Designing a minibinder against a peptidase

The target is a peptidase with this sequence: MELKIDRGLKSYEVTDADGTPLGTIYINPADVGIVARLEEAGNAIQKLADGLTDDAQISDVVDADQAIKAQVDYIFGSKASDVFFKGISALALLPDGTMVFEKVLQAIVPIIQDAVGDAVKACQKRVQTRTAAYADKTKGLAPGQKA

The starting design is a minibinder of 75 residues: SKYERLLEEIKELFRQNGNYTLKDVLILVFFSIMAILFSALMMMGGEEIRKETEKEEEKKEKEMEKLIKKLEKKM

Folding the sequences together gives this model.
């Protein structure tokens, strides 16, 4: 027997430049915490950078790759890095001279914008509902009576 | 495209300074994440949020200027 639970998540299919599927990302469409997680992710990467010397070891490179992937996962609240990176190092070079994380973070922009847009709409809806309730109370009279 | 233009300018400065260090790469990751954050904050549109964002953006611009100057001195 299969159990079906509608969690209300929004899905994004991720493909490479050739259209090859890499997987699916799931996001809560009104995830207001994603902005805070972006800030925290940036702070974590900055702290890691501050702790490095000019003599990086191979273990530091491995740690950096893992840290980048962990922050992507933190931002999304899931193992999104498995989808975006597909096991390739975030620090790997592409033929055009860019690193893999550059393409991934650029691709993340519209996903984040879509999630924030949904969160803004949800907040605006709550404000509008509260404003309407306050306006009704401040009237103190029949609903058809306005100033 | 403004986000992309800024990142390309930072990358070009790193290339002029020679090979990337791992620290330089992580700083680029940091700026990439911050650019996403600021894009998201601009979409929120609140007056109070804009004021706080302007302070943080100014602070980060100063930090970026310090980092660029430090990189120029390494040349």
């Amino acid at each position: 027997m299969e159990l079906k639970i509608d969690r209300g998540l929004k899905s994004y299919e991720v493909t490479d430049a050739d259209g090859t599927p890499l997987g699916t990302i799931y996001i809560n469409p009104a995830d207001v915490g994603i902005v805070a997680r972006l800030e925290e992710a940036g702070n974590a990467i900055q702290k890691l950078a501050d702790g490095l010397t000019d003599d990086a070891q191979i273990s530091d490179v491995v740690d950096a790759d893992q840290a980048i992937k962990a922050q992507v996962d933190y931002i999304f609240g899931s193992k999104a890095s498995d989808v975006f990176f597909k096991g390739i190092s975030a620090l790997a070079l592409l033929p055009d001279g860019t690193m893999v994380f550059e393409k991934v973070l650029q691709a993340i922009v519209p996903i984040i914008q879509d999630a924030v847009g949904d969160a803004v709409k949800a907040c605006q809806k709550r404000v509008q509902t509260r404003t309407a309730a306050y306006a009704d109370k401040t009237k103190g009279l029949a609903p058809g009576q306005k100033a | 495209s403004k986000y992309e233009r800024l990142l390309e300018e930072i990358k070009e400065l790193f290339r002029q300074n020679g090979n990337y260090t791992l620290k330089d790469v992580l700083i680029l990751v940091f700026f990439s994440i911050m650019a996403i954050l600021f894009s998201a904050l601009m979409m929120m549109g609140g007056e109070e949020i804009r004021k706080e964002t302007e302070k943080e953006e100014e602070k980060k611009e100063k930090e970026m200027e310090k980092l660029i100057k430090k990189l120029e001195k390494k040349m």

All structures here are predicted, and every outcome is computed from them rather than measured.

The first replacement is K to G at position 74, in the binder's third helix, where the lysine has no stable contact with the target. Predicted affinity is essentially unchanged, and K74 stays. Glycine makes no lasting contact either, so this position probably contributes little to the interface.

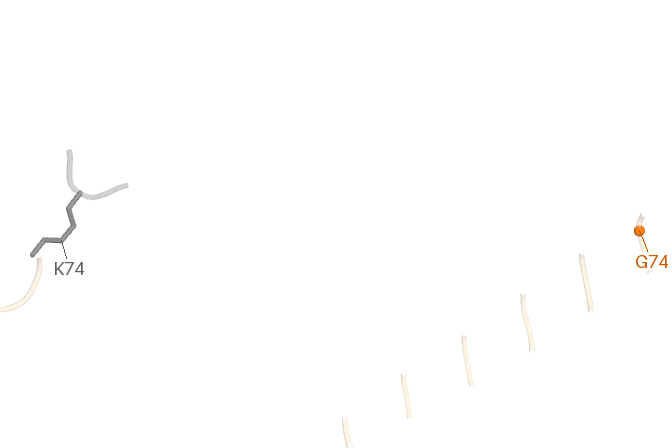
K to G at position 74, with the old side chain gray, the new residue orange, and no target residues (blue in the close-ups) near enough to draw. Dashes in these pictures mark polar contacts in a single prediction; the text goes by what most predictions agree on, which may be fewer bonds.

Next comes L to I at position 26, in the second helix, where leucine nestles among the target's I45, L48, A49, L52, A64 and I68. The design ranks level with the start and is not kept. Isoleucine loses I45 and I68, but the binder's I33 picks up I45, which may compensate.

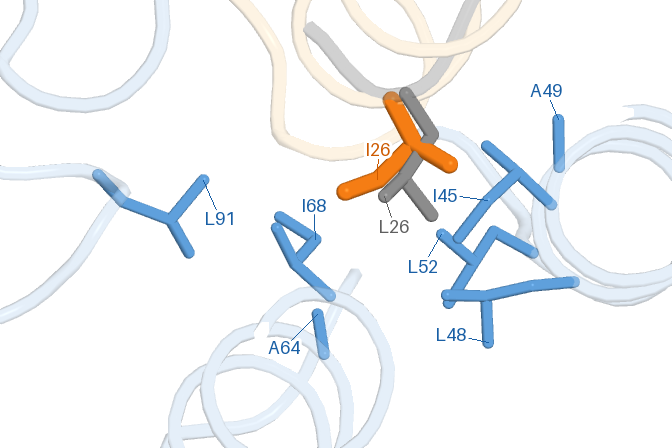
L to I at position 26, among target residues I45, L48, A49, L52, A64 and I68.

The binder's K23 rests against the target's A49. With K to M at position 23, the design ranks far lower, and the prediction cannot place the binder reliably. Losing the positive charge may matter, although the contact with A49 does not explain so large an effect.

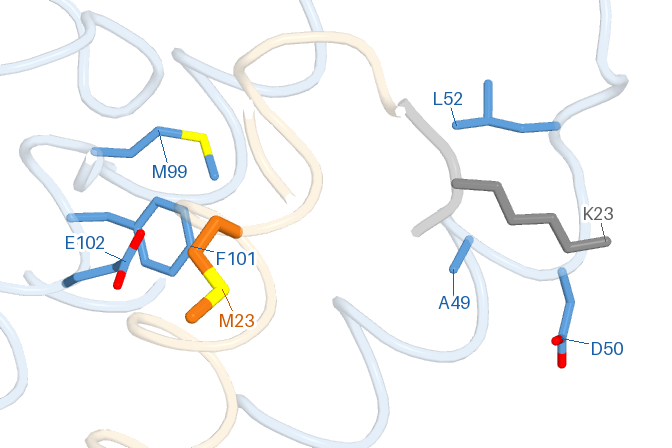
K to M at position 23, overlaid on the earlier pose near target residues A49, D50 and L52.

E to D at position 4 shortens a first-helix side chain that hydrogen bonds to the target's Q106. The ranking hardly moves, and the start remains the best design so far. Aspartate only grazes Q106, which suggests that the hydrogen bond is dispensable.

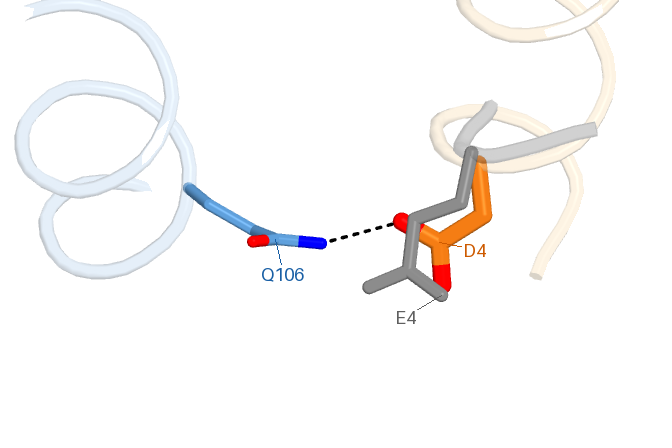
E to D at position 4, beside target residue Q106.

L to Q at position 26 returns to the leucine in the hydrophobic pocket around the target's I45, L48 and I68. Predicted affinity is far lower, and no dependable binding arrangement emerges. A likely reason is that burying glutamine's amide strips it of water without supplying hydrogen-bond partners, a cost that leucine and isoleucine avoid.

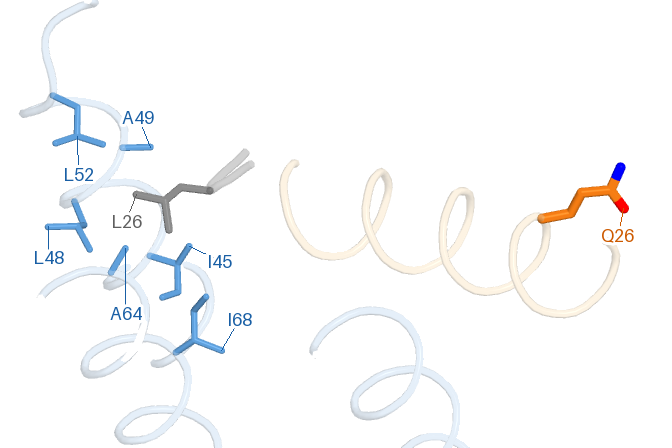
L to Q at position 26, overlaid on the earlier pose among target residues I45, L48, A49, L52, A64 and I68.

In the third helix, E to H at position 63 replaces a glutamate with no persistent target partner. This design ranks about the same as the start and is set aside. Histidine also stays out of the interface, which probably explains the indifference.

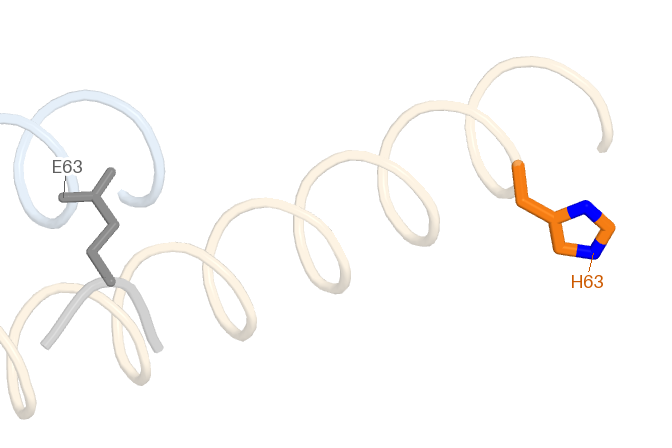
E to H at position 63, with no target residue close enough to show.

The next design combines S to T at position 32 with M to Y at position 43. The serine touches the target's L105, and the methionine its Q113. The pair ranks lower and is dropped. Threonine keeps L105, while tyrosine shifts to the target's V116 and G117. Threonine's branching may suit the helix poorly, or the rigid ring may fit less well than methionine, but the effects cannot be separated.

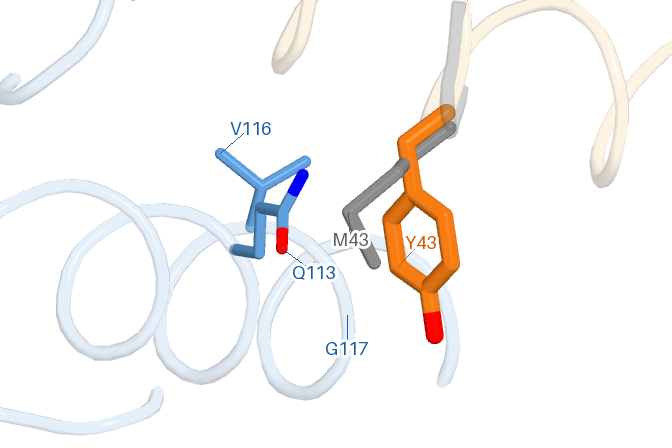
M to Y at position 43, with target residues Q113, V116 and G117.

K to F at position 23 puts an aromatic ring in place of the lysine beside the target's A49. Predicted affinity falls far below that of the start, and the binder's placement becomes uncertain. Since flexible and rigid hydrophobic residues fare alike, this position probably needs lysine's charge or polarity.

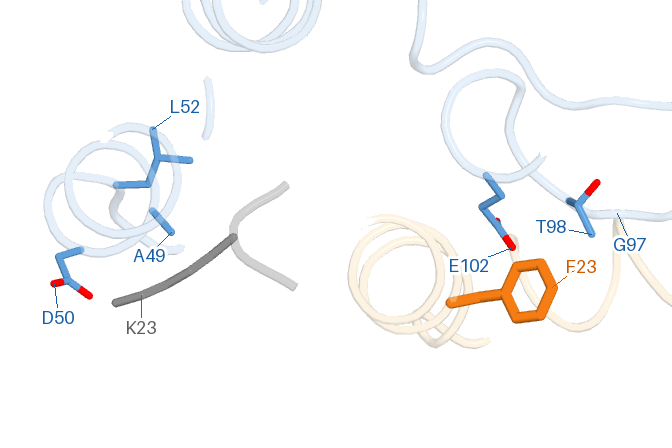
K to F at position 23, overlaid on the earlier pose near target residues A49, D50 and L52.

K to R at position 11 comes together with E to R at position 56. The lysine forms a salt bridge with the target's E102, while the glutamate has no regular target contact. This design ranks higher and becomes the best design so far. The binder's R11 now lies against the target's Q106, and R56 finds no steady partner. The binder's F14 also gains the target's M99, while its Y3 loses the target's V109. The first helix may sit better, or the added positive charge may suit the acidic target, but neither replacement can be credited alone.

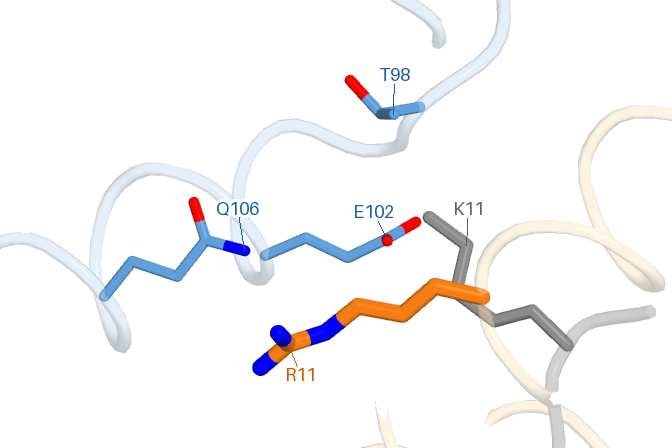
K to R at position 11, with target residues T98, E102 and Q106.

With both arginines carried forward, L to I at position 26 is tried again, on a leucine that still reaches the target's I45 and I68. The result ranks lower than the best design so far. Isoleucine gives up those contacts as before, and the binder's I33 again takes up I45. Although the binder's M44 gains the target's V35, its R11, F14 and L22 lose the target's Q106, M99 and A64, respectively. These wider losses may explain why a replacement tolerated in one background is costly in another.

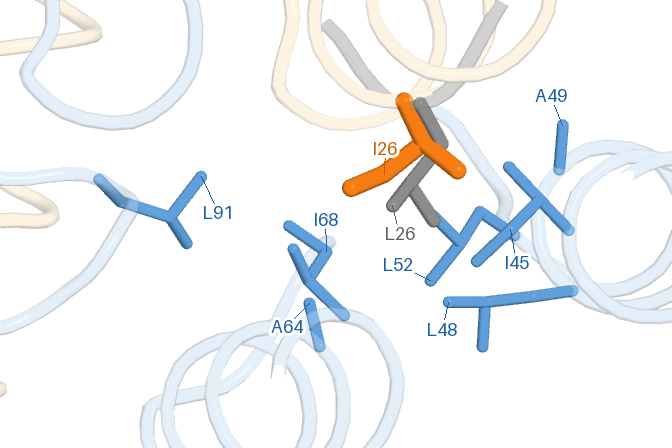
L to I at position 26, with target residues I45, L48, A49, L52, A64 and I68.

Another design pairs F to L at position 14 with L to I at position 22. The phenylalanine touches the target's M99, and the leucine its L52, A56, D60, V61 and A64. Predicted affinity is lower, so neither is kept. The binder's L14 no longer holds M99, and its I22 loses A56 and A64. Among other shifts, the binder's R56 gains a salt bridge to the target's E39 and its R11 leaves the target's Q106. Looser packing is a plausible cause, though it cannot be assigned to either position.

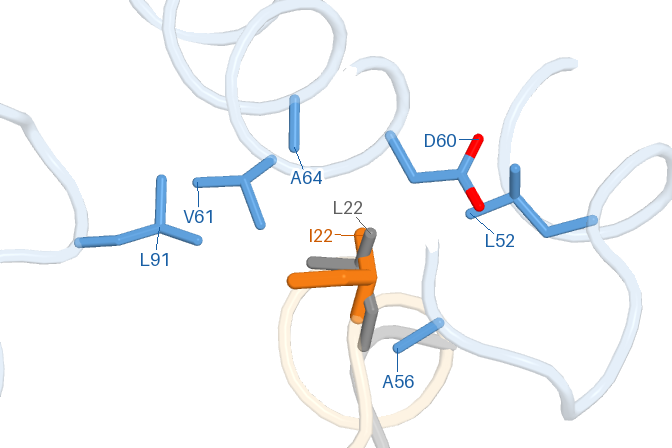
L to I at position 22, with target residues L52, A56, D60, V61 and A64.

L to Y at position 37 changes a second-helix residue lying against the target's V35, L38 and E39. The design ranks far higher and is now the best design so far. Tyrosine keeps those neighbors and adds a hydrogen bond to E39. The binder's I33, A40 and M43 gain the target's L105, V35 and V116, respectively, while its R11, S32 and M34 give up contacts. Tyrosine probably suits this mixed patch because its ring covers nonpolar surface while its hydroxyl can pair with a carboxylate.

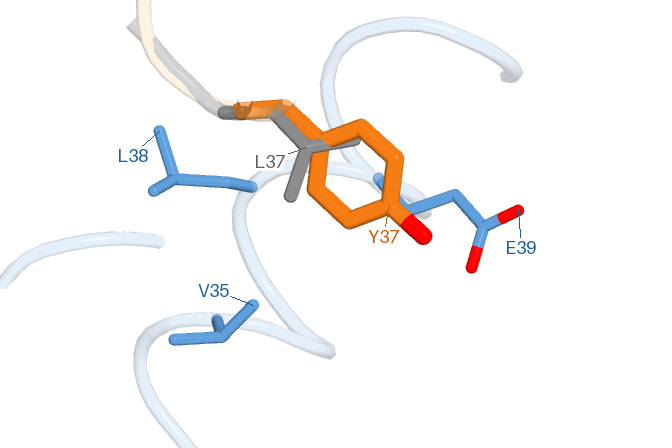
L to Y at position 37, with target residues V35, L38 and E39.

On that background, R to T at position 15 is combined with L to V at position 41. The arginine brushes the target's D96, G97, T98 and E102, and the leucine leans on its V35. Predicted affinity is far lower, and both replacements are discarded. Threonine has no stable contact, and valine scarcely reaches V35. The binder's Y3 gains contacts, but its F14 leaves the target's M99 and its Y37 loses the hydrogen bond. Shortening one or both side chains may therefore unsettle the wider interface.

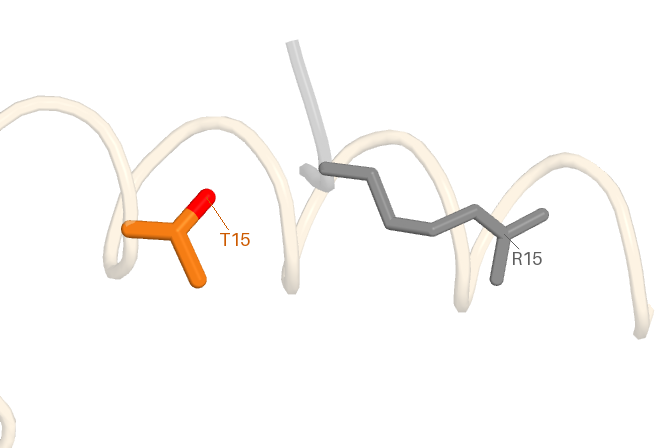
R to T at position 15, with no target residue near enough to draw.

Y to A at position 37 removes the side chain that touches the target's V35 and L38 and hydrogen bonds to its E39. This design ranks far lower, so tyrosine stays. Alanine reaches only L38, and the binder's A40 and M43 lose the contacts they gained when tyrosine arrived. Comparing alanine, leucine and tyrosine suggests that both bulk and hydrogen bonding count here.

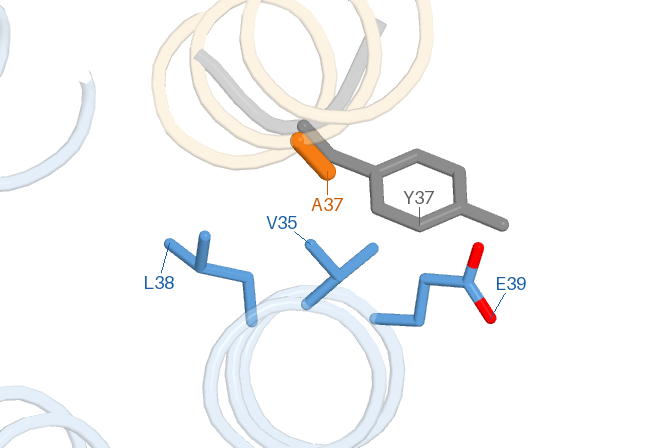
Y to A at position 37, with target residues V35, L38 and E39.

F to Y at position 30 adds a hydroxyl to a ring lying over the target's G42 and Q46. Predicted affinity is higher, making this the best design so far. The ring keeps the same partners, and the binder's Y20 now touches the target's M99. A more polar ring may suit the neighborhood of Q46, but no new hydrogen bond appears, and the contacts do not clearly explain the gain.

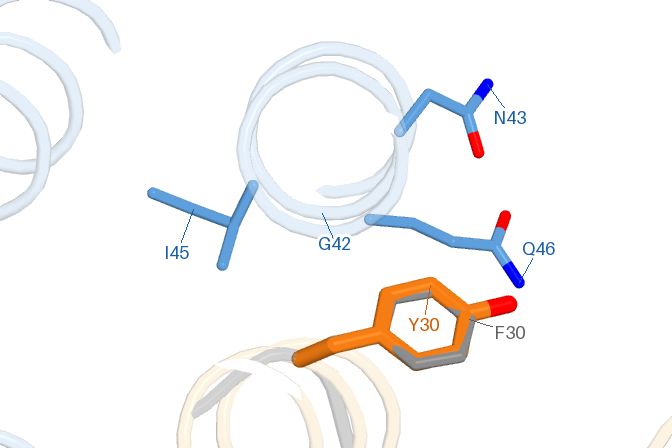
F to Y at position 30, with target residues G42, N43, I45 and Q46.

L to Y at position 22 enlarges the residue set among the target's L52, A56, D60, V61 and A64. The ranking is about the same, and leucine is retained. Tyrosine touches only A56 and V61, so this site seems able to accept a different shape, and fewer contacts need not mean lower predicted affinity.

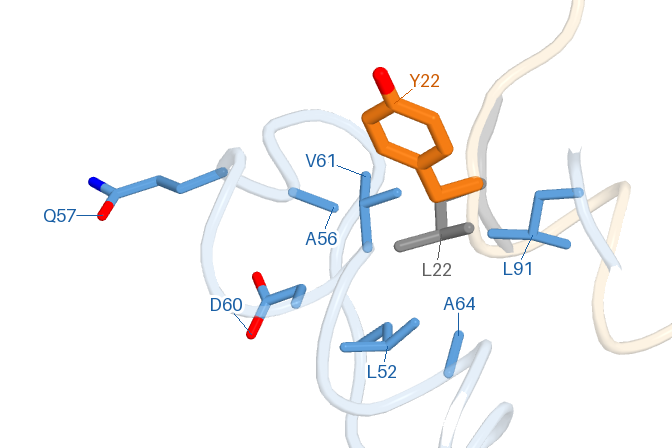
L to Y at position 22, with target residues L52, A56, D60, V61 and A64.

R to A at position 11 is paired with S to M at position 32. In the best design so far, the arginine again meets the target's Q106, and the serine lightly touches its F101 and L105. The pair ranks far lower. Methionine presses against the target's F101, E102 and L105, while alanine only skims E102. The binder's E4 and L7 gain contacts, but its F14 and R15 lose the target's M99 and G97. The first helix appears to shift, whether from the missing arginine, crowding by methionine, or both.

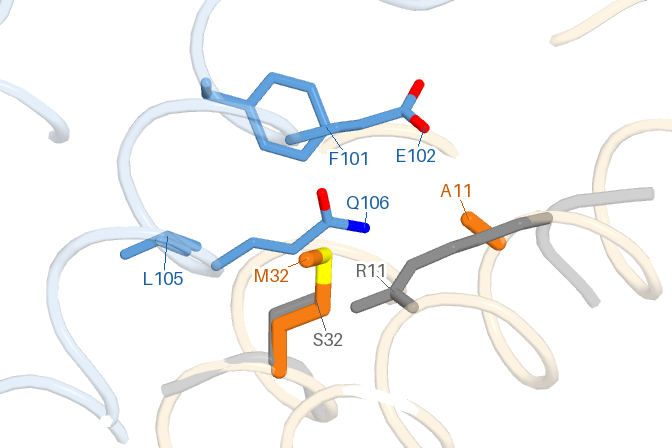
S to M at position 32 and R to A at position 11, with target residues F101, E102, L105 and Q106.

The best design overall carries K to R at position 11, F to Y at position 30, L to Y at position 37 and E to R at position 56. It ranks far higher than the start, and its interface is predicted with confidence.

Its sequence is: SKYERLLEEIRELFRQNGNYTLKDVLILVYFSIMAIYFSALMMMGGEEIRKETEKREEKKEKEMEKLIKKLEKKM

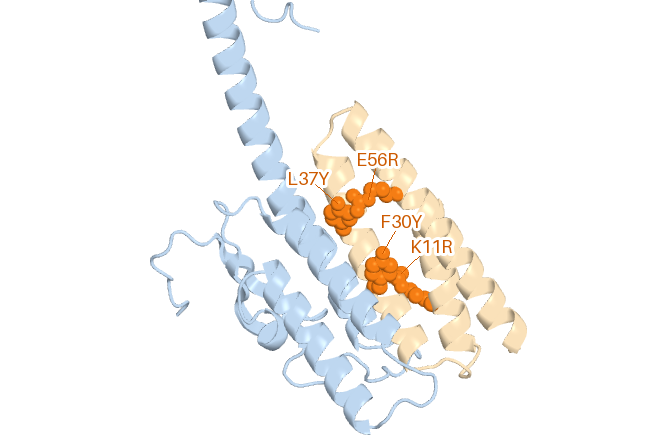
The whole final complex, with the target pale blue, the binder pale orange and side chains that differ from the start as orange spheres.

Against this target, the predictions favor a binder whose second helix lays hydrophobic side chains, notably L22, V25, L26, V29, I33 and I36, along the target's helices. They favor leucine at position 26, lysine at 23, and tyrosine at 30 and especially at 37, where the side chain both covers nonpolar surface and hydrogen bonds to the target's E39. The first helix adds support through R11, F14 and R15. Arginines at 11 and 56 are favored as a pair, with R56 forming a salt bridge to the target's E39 in the final model.

The predictions disfavor hydrophobic replacements at binder position 23, a polar residue such as glutamine at 26, and a small one at 37. Shorter side chains at 11, 14, 15 and 41 and bulkier ones at 32 and 43 also call for caution, although that evidence comes only from paired replacements. The replacements tried at positions 4, 63 and 74 make little difference to predicted affinity.